The binding site on this TPR repeat-containing protein from Nitrososphaerota posed a problem of mixed chemistry. Its helices presented leucine, isoleucine and aromatic side chains among amides, hydroxyls and acids, so a partner had to cover nonpolar surface without leaving buried polar groups unpaired. Nothing was measured in the laboratory: all structures and outcomes were computed.

Target sequence: MLAEAYECVEEGDFHDAISLYDLVLKREPSNIGALIDKGVTLQNMGRIKLAVRTYDKALLLSPQNIDALLNKGTALHSAQKYDEAMECYDAVLKVDKKCAMALAYKGLSLGETGKLQDALKHFKKALSIDKEFDLASISKDIAKDLLKSINQNKIKTQ

Starting design, a 73-residue minibinder with three helices: PHIFKNFLEEQVEELEEELERGDGDDEEARRRIKRYAAFLAFFLRDPRFRPYRDDPELRRLARRLERLGRRLR

Predicted complex (target, then binder):
């Protein structure tokens, strides 16, 4: 059933995938993997509020689940709820302070709230843990370019 | 509040104007296009960021960067 759900997601048959996850969850209501995979599918459909509620069901069963926290965080970030997203990433970092993905995702949320120096710090820390982390490397360069642009506009308007 | 998106919009506009004037550094322009395209590609292709994938402004930015990259080859 889960393998069929994964095939449905790859083919873009998201409603069929959700139906298969719901059948699994009817038999196994505490299947955390199925809850997370359903949440990811809902997020892929743009159903952000429902995805977050689904991740919350997983977190009721396993409050420190890193995958559920990371996915909830990215869903909240894409809904522009950056502070709530960062709470999710901070909860990950409480469990694993060397989670490079949580550091980079927090950097993205910090950047969108205007805290660009803090964003840079987080991207650099993510790279110190995983030197081949492309998202962190690219995001670091974008944040640097943005800071440079702000300084150049400041000089031009003087 | 889309600080990164607004920044990328400004950068793409600047690159387009530089190419129309013909007074830009082509090598630096290629590096910027590659960097901005790579950043957008992460959000447009990653299922965790699906609402960005359907954002028509981000898709327009990606198409404009692709055109700029072709003009500088």
């Amino acid at each position: 059933m889960l393998a069929e759900a994964y095939e449905c997601v790859e083919e873009g048959d998201f409603h069929d995938a959700i139906s298969l996850y719901d059948l699994v969850l009817k038999r196994e209501p505490s299947n955390i993997g199925a809850l997370i995979d359903k949440g990811v599918t809902l997020q892929n459909m743009g159903r952000i509020k429902l995805a977050v509620r689904t991740y919350d069901k997983a977190l009721l069963l396993s409050p420190q689940n890193i995958d559920a926290l990371l996915n909830k965080g990215t869903a909240l970030h894409s809904a522009q709820k950056y502070d709530e997203a960062m709470e999710c990433y901070d909860a990950v970092l409480k469990v694993d302070k060397k989670c490079a993905m949580a550091l980079a995702y927090k950097g993205l949320s910090l950047g969108e709230t205007g805290k660009l120096q803090d964003a840079l710090k987080h991207f650099k820390k993510a790279l110190s843990i995983d030197k081949e982390f492309d998202l962190a490397s690219i995001s670091k360069d974008i944040a640097k370019d943005l800071l440079k642009s702000i300084n150049q506009n400041k000089i031009k308007t003087q | 509040p889309h600080i990164f998106k607004n920044f990328l919009e400004e950068q793409v506009e600047e690159l387009e104007e530089e190419l129309e004037r013909g007074d830009g550094d082509d090598e630096e322009a290629r590096r910027r296009i590659k960097r901005y395209a790579a950043f957008l590609a992460f959000f447009l292709r990653d299922p965790r960021f699906r609402p960005y994938r359907d954002d028509p402004e981000l898709r327009r930015l990606a198409r404009r960067l692709e055109r700029l990259g072709r003009r500088l080859r």

Edit positions refer to the binder, and each trial was built on the running best and compared with it.

Once I to V at position 3, R to A at position 48 and G to A at position 69 were introduced in trial 1, the predicted interaction strengthened. In the first helix, V3 preserved isoleucine's backbone hydrogen bond and contact with target E112. Loop residue A48 gave up arginine's hydrogen bonds to target N71 and Y105 but kept its backbone bond to Q43 and its contact with T74. A69 lay off the interface and may have steadied the third helix. The contacts did not explain the gain, and all three edits were carried forward.

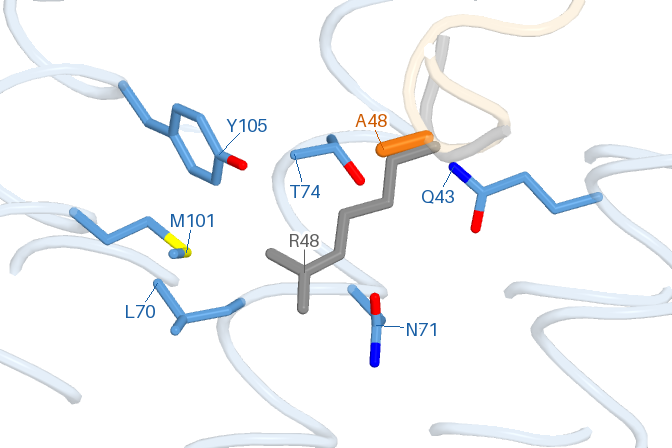
R to A at position 48 near target Q43, N71, T74 and Y105, with the old side chain gray, the new one orange and target residues blue. In every panel, a dashed line is a polar contact in that particular model; a bond that most other predictions lack is treated as absent in the text.

For the binder carrying H to S at position 2 and K to R at position 5 in trial 2, the computed association was on par with the running best. S2 exchanged histidine's hydrogen bond to target Q80 for one to E112, plausibly an even trade, while neither residue at position 5 held a steady target contact. The edits were not kept.

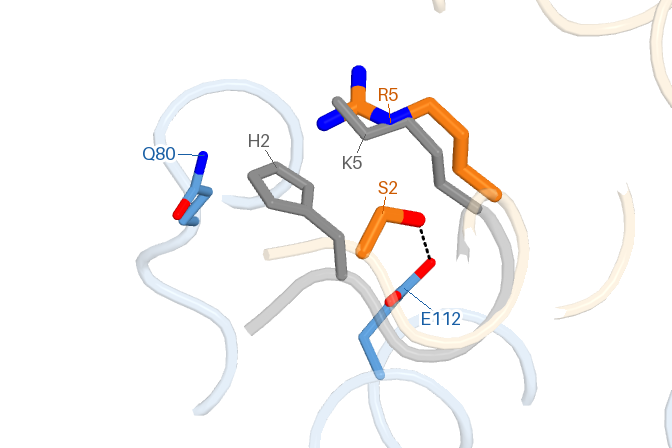
H to S at position 2 and K to R at position 5, with target Q80 and E112.

In trial 3, the predicted effect of H to S at position 2, F to Y at position 4 and F to I at position 42 was an improvement. S2 again bonded to target E112. Y4 occupied the same largely nonpolar patch as phenylalanine, formed by target L108, G111, E112, I142 and L146, although the backbone bond to E112 disappeared. In the second helix, I42 stayed against target L135 and I138 but left D134, perhaps suiting aliphatic neighbors better. Since S2 had brought no evident gain in trial 2, the other edits were likelier contributors. All three entered the running best.

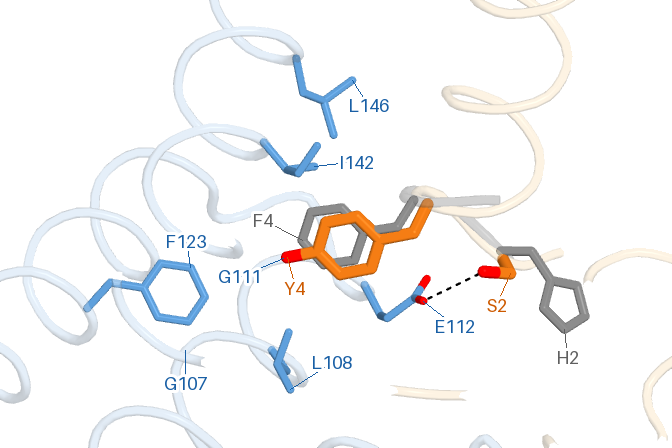
F to Y at position 4 and H to S at position 2, with target L108, G111, E112, I142 and L146.

Under Y to M at position 4, Y to I at position 36 and R to G at position 50 in trial 4, modelled binding was far worse. M4 reached only target E112, leaving the nonpolar patch uncovered. I36 lost tyrosine's contact with target I142, and G50 only grazed N44, against which arginine had rested. Each of these losses could have contributed.

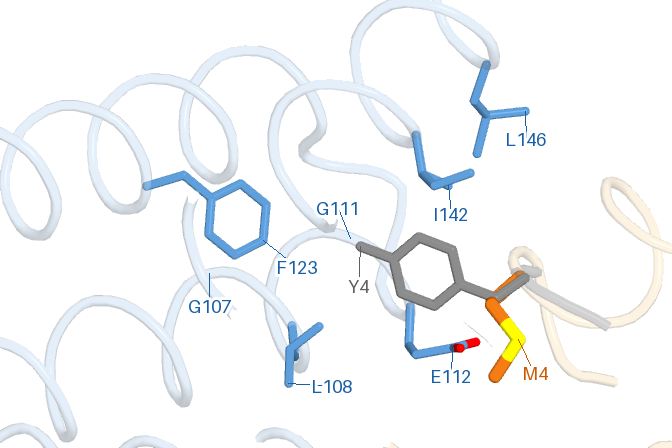
Y to M at position 4, with target L108, G111, E112, I142 and L146.

Once P to L at position 1 and R to F at position 50 were introduced in trial 5, the predicted interaction weakened sharply. Proline had only brushed target Q80, whereas L1 made backbone hydrogen bonds to Y82 and E112. F50 still met target N44, but its ring could not replace arginine's polar chemistry. Binder Y4 and F39 both lost target L108, suggesting that the nonpolar center of the interface had been disturbed.

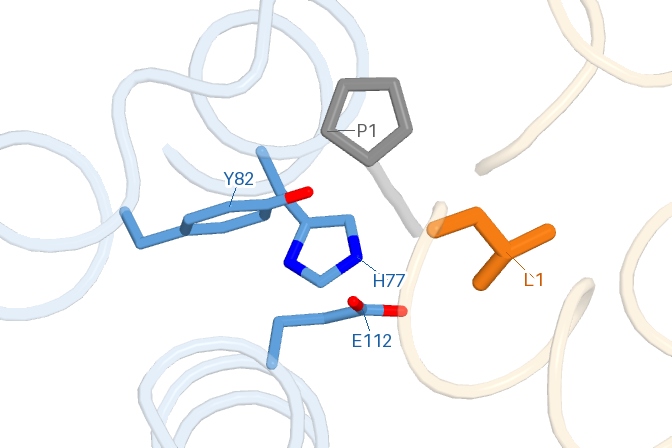
P to L at position 1, with target H77, Y82 and E112 and the old binder laid onto the new pose.

For the binder carrying P to D at position 1 and P to A at position 51 in trial 6, the computed association was favored over the running best. Position 1 remained marginal, and A51 largely withdrew from proline's partners, target Q43, I48 and S78. However, binder A48 gained target Y105, and R50 gained V40 and Q43. Removing a rigid proline may have let this loop settle better, although neither edit was tested alone. Both were carried forward.

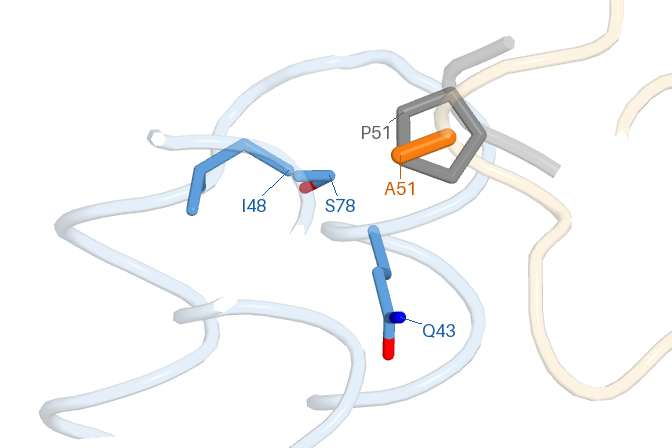
P to A at position 51, with target Q43, I48 and S78.

In trial 7, the predicted effect of E to A at position 13, A to I at position 29 and R to K at position 59 was neutral. These positions, one in each helix, had no steady target contact before or after, and the running best stood.

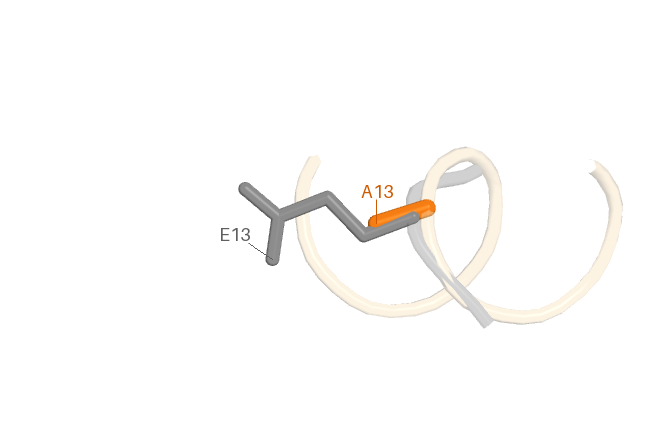
E to A at position 13, with no target residue close enough to be drawn.

Under A to I at position 29 and P to E at position 56 in trial 8, modelled binding was essentially unaffected. Neither helical position engaged the target, so the added bulk and charge presumably had no partner. Neither edit was retained.

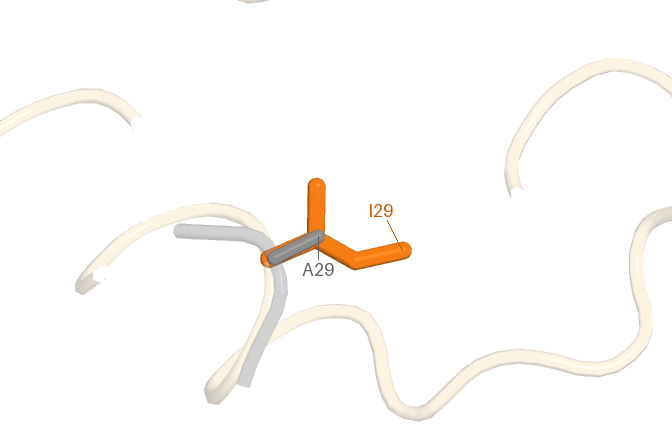
A to I at position 29, with no target residue within drawing range.

Once Y to T at position 4, F to V at position 7 and A to F at position 48 were introduced in trial 9, the predicted interaction weakened greatly. The binder could not be placed reliably, so its new contacts were unknown. The edits removed both first-helix rings that had covered target I142 and L146, and added bulk where alanine had sat against Y105. Either change might have unseated it.

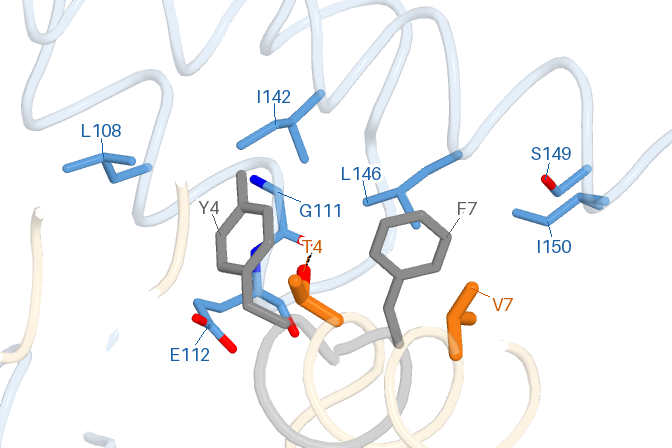
Y to T at position 4 and F to V at position 7, with target L108, I142, L146 and S149.

For the binder carrying D to V at position 26, D to N at position 54 and R to K at position 59 in trial 10, the computed association matched the running best. Two negative charges were removed, but none of the positions touched the target steadily in either form. The edits were set aside.

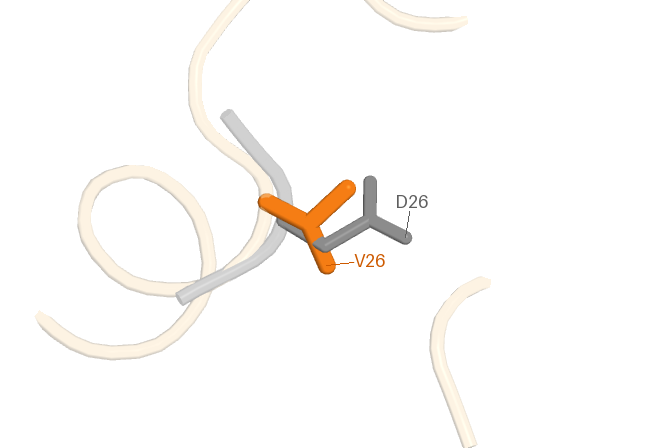
D to V at position 26, with no target residue near enough to appear.

In trial 11, the predicted effect of Y to F at position 4, I to F at position 42 and F to L at position 43 was a large reduction. F4 kept tyrosine's partners, but F42 lost target I138 and the smaller L43 no longer reached L108. In the loop, binder R53 lost hydrogen bonding to target N44. The first two edits restored starting residues, so the drop could have reflected both an undoing of trial 3 and the missing ring at position 43.

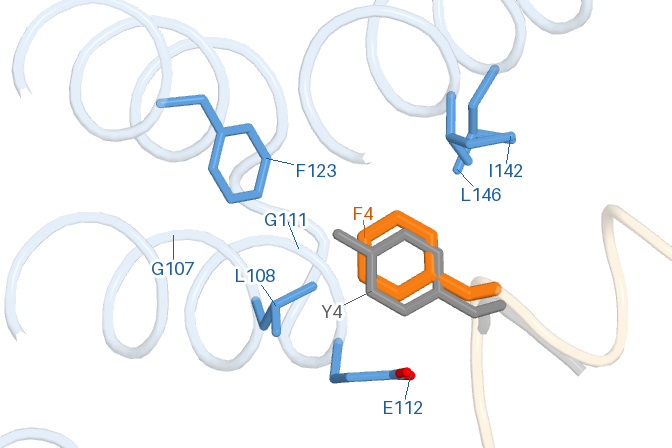
Y to F at position 4, with target L108, G111, E112, I142 and L146.

Under D to M at position 1, Y to F at position 52 and R to F at position 53 in trial 12, modelled binding was much worse. Position 1 stayed peripheral. F52 kept target H77 but moved from S78 toward T74, Y105 and L108, while F53 forfeited arginine's hydrogen bonds to the backbone and side chain of N44. Removing these polar groups apparently repositioned the loop.

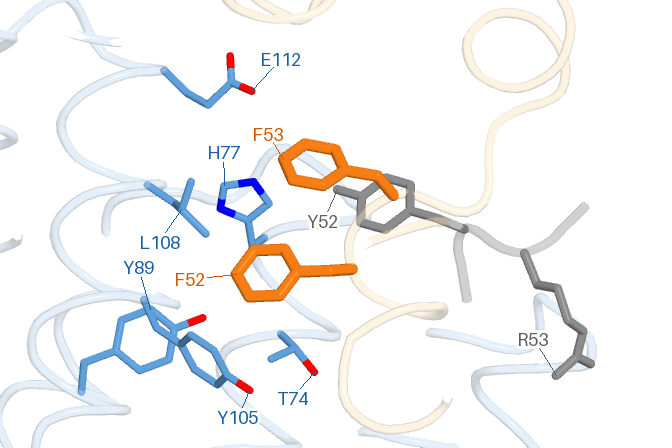
Y to F at position 52 and R to F at position 53, with target T74, H77, Y105, L108 and E112 and the old binder laid onto the new pose.

Once A to S at position 37 and R to Q at position 73 were introduced in trial 13, the predicted interaction persisted about unaltered. Neither the second-helix site nor the C-terminal residue had a steady target partner before or after, and the edits were not adopted.

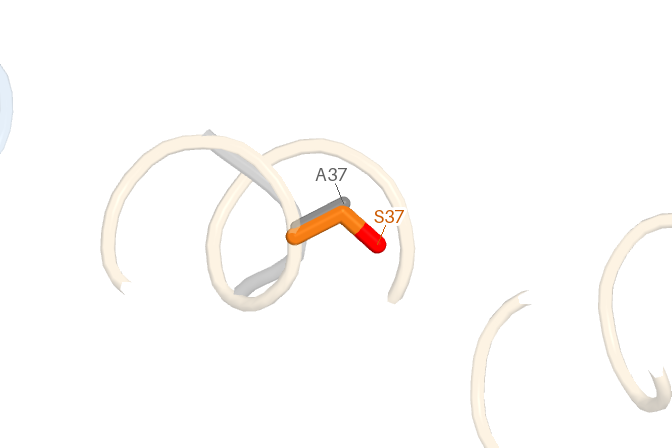
A to S at position 37, with no target residue close enough to be shown.

For the binder carrying I to H at position 42, F to M at position 43 and F to T at position 49 in trial 14, the computed association was strongly disfavored relative to the running best. The more polar H42 traded target I138 for D134, and M43 lost L108. T49 only skimmed target L108, whereas phenylalanine had also covered T74 and Y105. Reduced nonpolar burial was a likely cause.

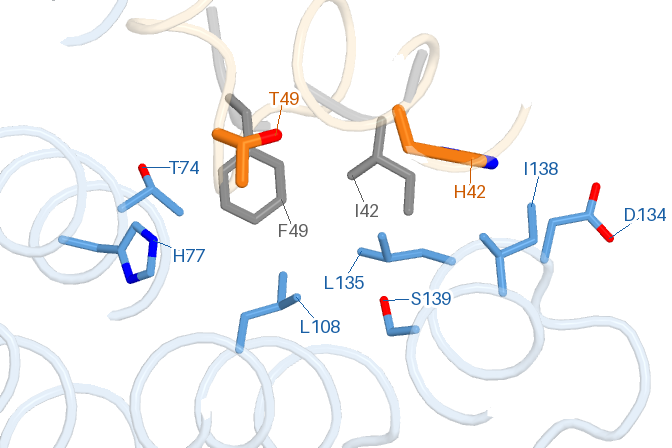
I to H at position 42 and F to T at position 49, with target T74, L108, D134, L135 and I138.

In trial 15, the predicted effect of D to K at position 1, V to H at position 3 and Y to W at position 4 was a reduction. K1 remained marginal, while H3 added a hydrogen bond to the target E112 backbone and reached G114. W4 bonded to the target L108 backbone and extended to L116, F123 and A143. Binder R50, however, lost target V40 and Q43, and A48 lost Y105, so bulk at the N-terminal end may have cost the loop its fit.

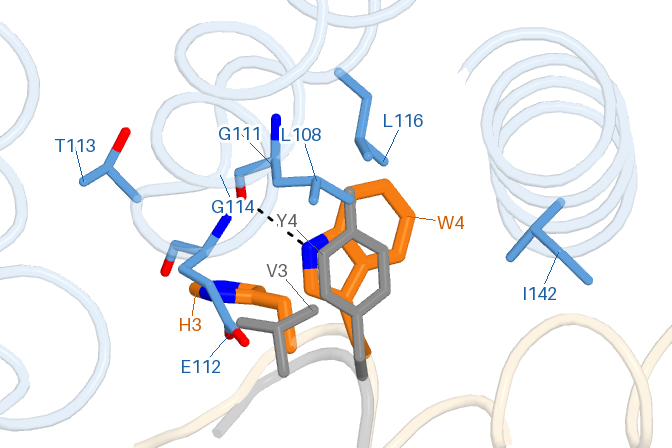
Y to W at position 4 and V to H at position 3, with target L108, E112, G114, L116 and I142.

Under V to P at position 3, Y to W at position 36 and R to Q at position 50 in trial 16, modelled binding was far worse. P3, lacking an amide hydrogen, lost the backbone bond to target E112, and W36 made only glancing contact with I142. The shorter, neutral Q50 kept target N44 but lost V40, Q43 and the hydrogen bond to N71. These effects could not be separated.

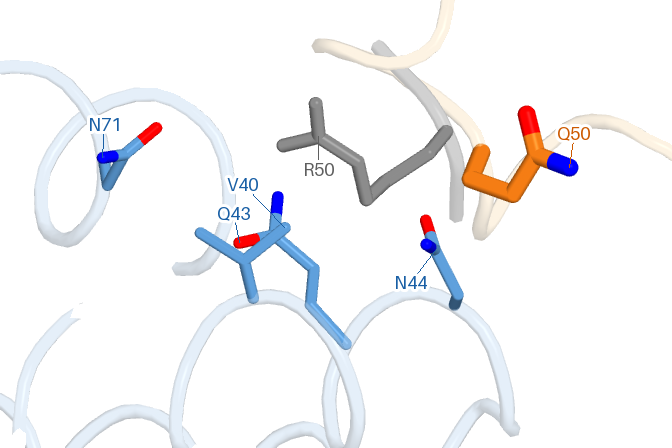
R to Q at position 50, with target V40, Q43, N44 and N71.

The best design overall came from trial 6 and included the edits of trials 1 and 3. Its interface was modelled with confidence, and its predicted binding was far better than that of the starting design.

Final sequence: DSVYKNFLEEQVEELEEELERGDGDDEEARRRIKRYAAFLAIFLRDPAFRAYRDDPELRRLARRLERLARRLR

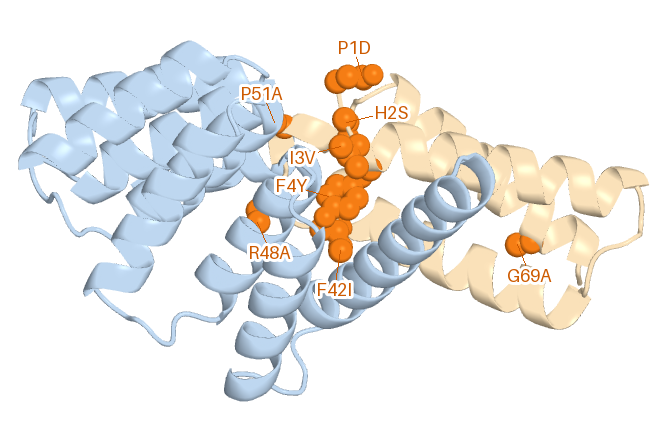
The whole final complex, with the target pale blue, the binder pale orange and side chains that differ from the start as orange spheres.

The predictions favored a nonpolar center built from binder Y4, F7, Y36, F39, F43 and F49, whose rings covered target Y105, L108, I142 and L146, with aliphatic I42 against L135 and I138. Polar groups bordered it: binder S2 and the V3 backbone bonded to target E112, and R35 formed a salt bridge with D145. In the loop, the favored binder had alanines at positions 48 and 51, Y52 against target H77 and S78, and long hydrogen-bond donors in R50 and R53, reaching target N71 and N44 respectively.

The predictions disfavored designs that shrank the central rings, put tryptophan at position 4 or 36, placed proline at position 3, or replaced R50 or R53, although each such edit came with others. Trials confined to positions away from the interface changed little.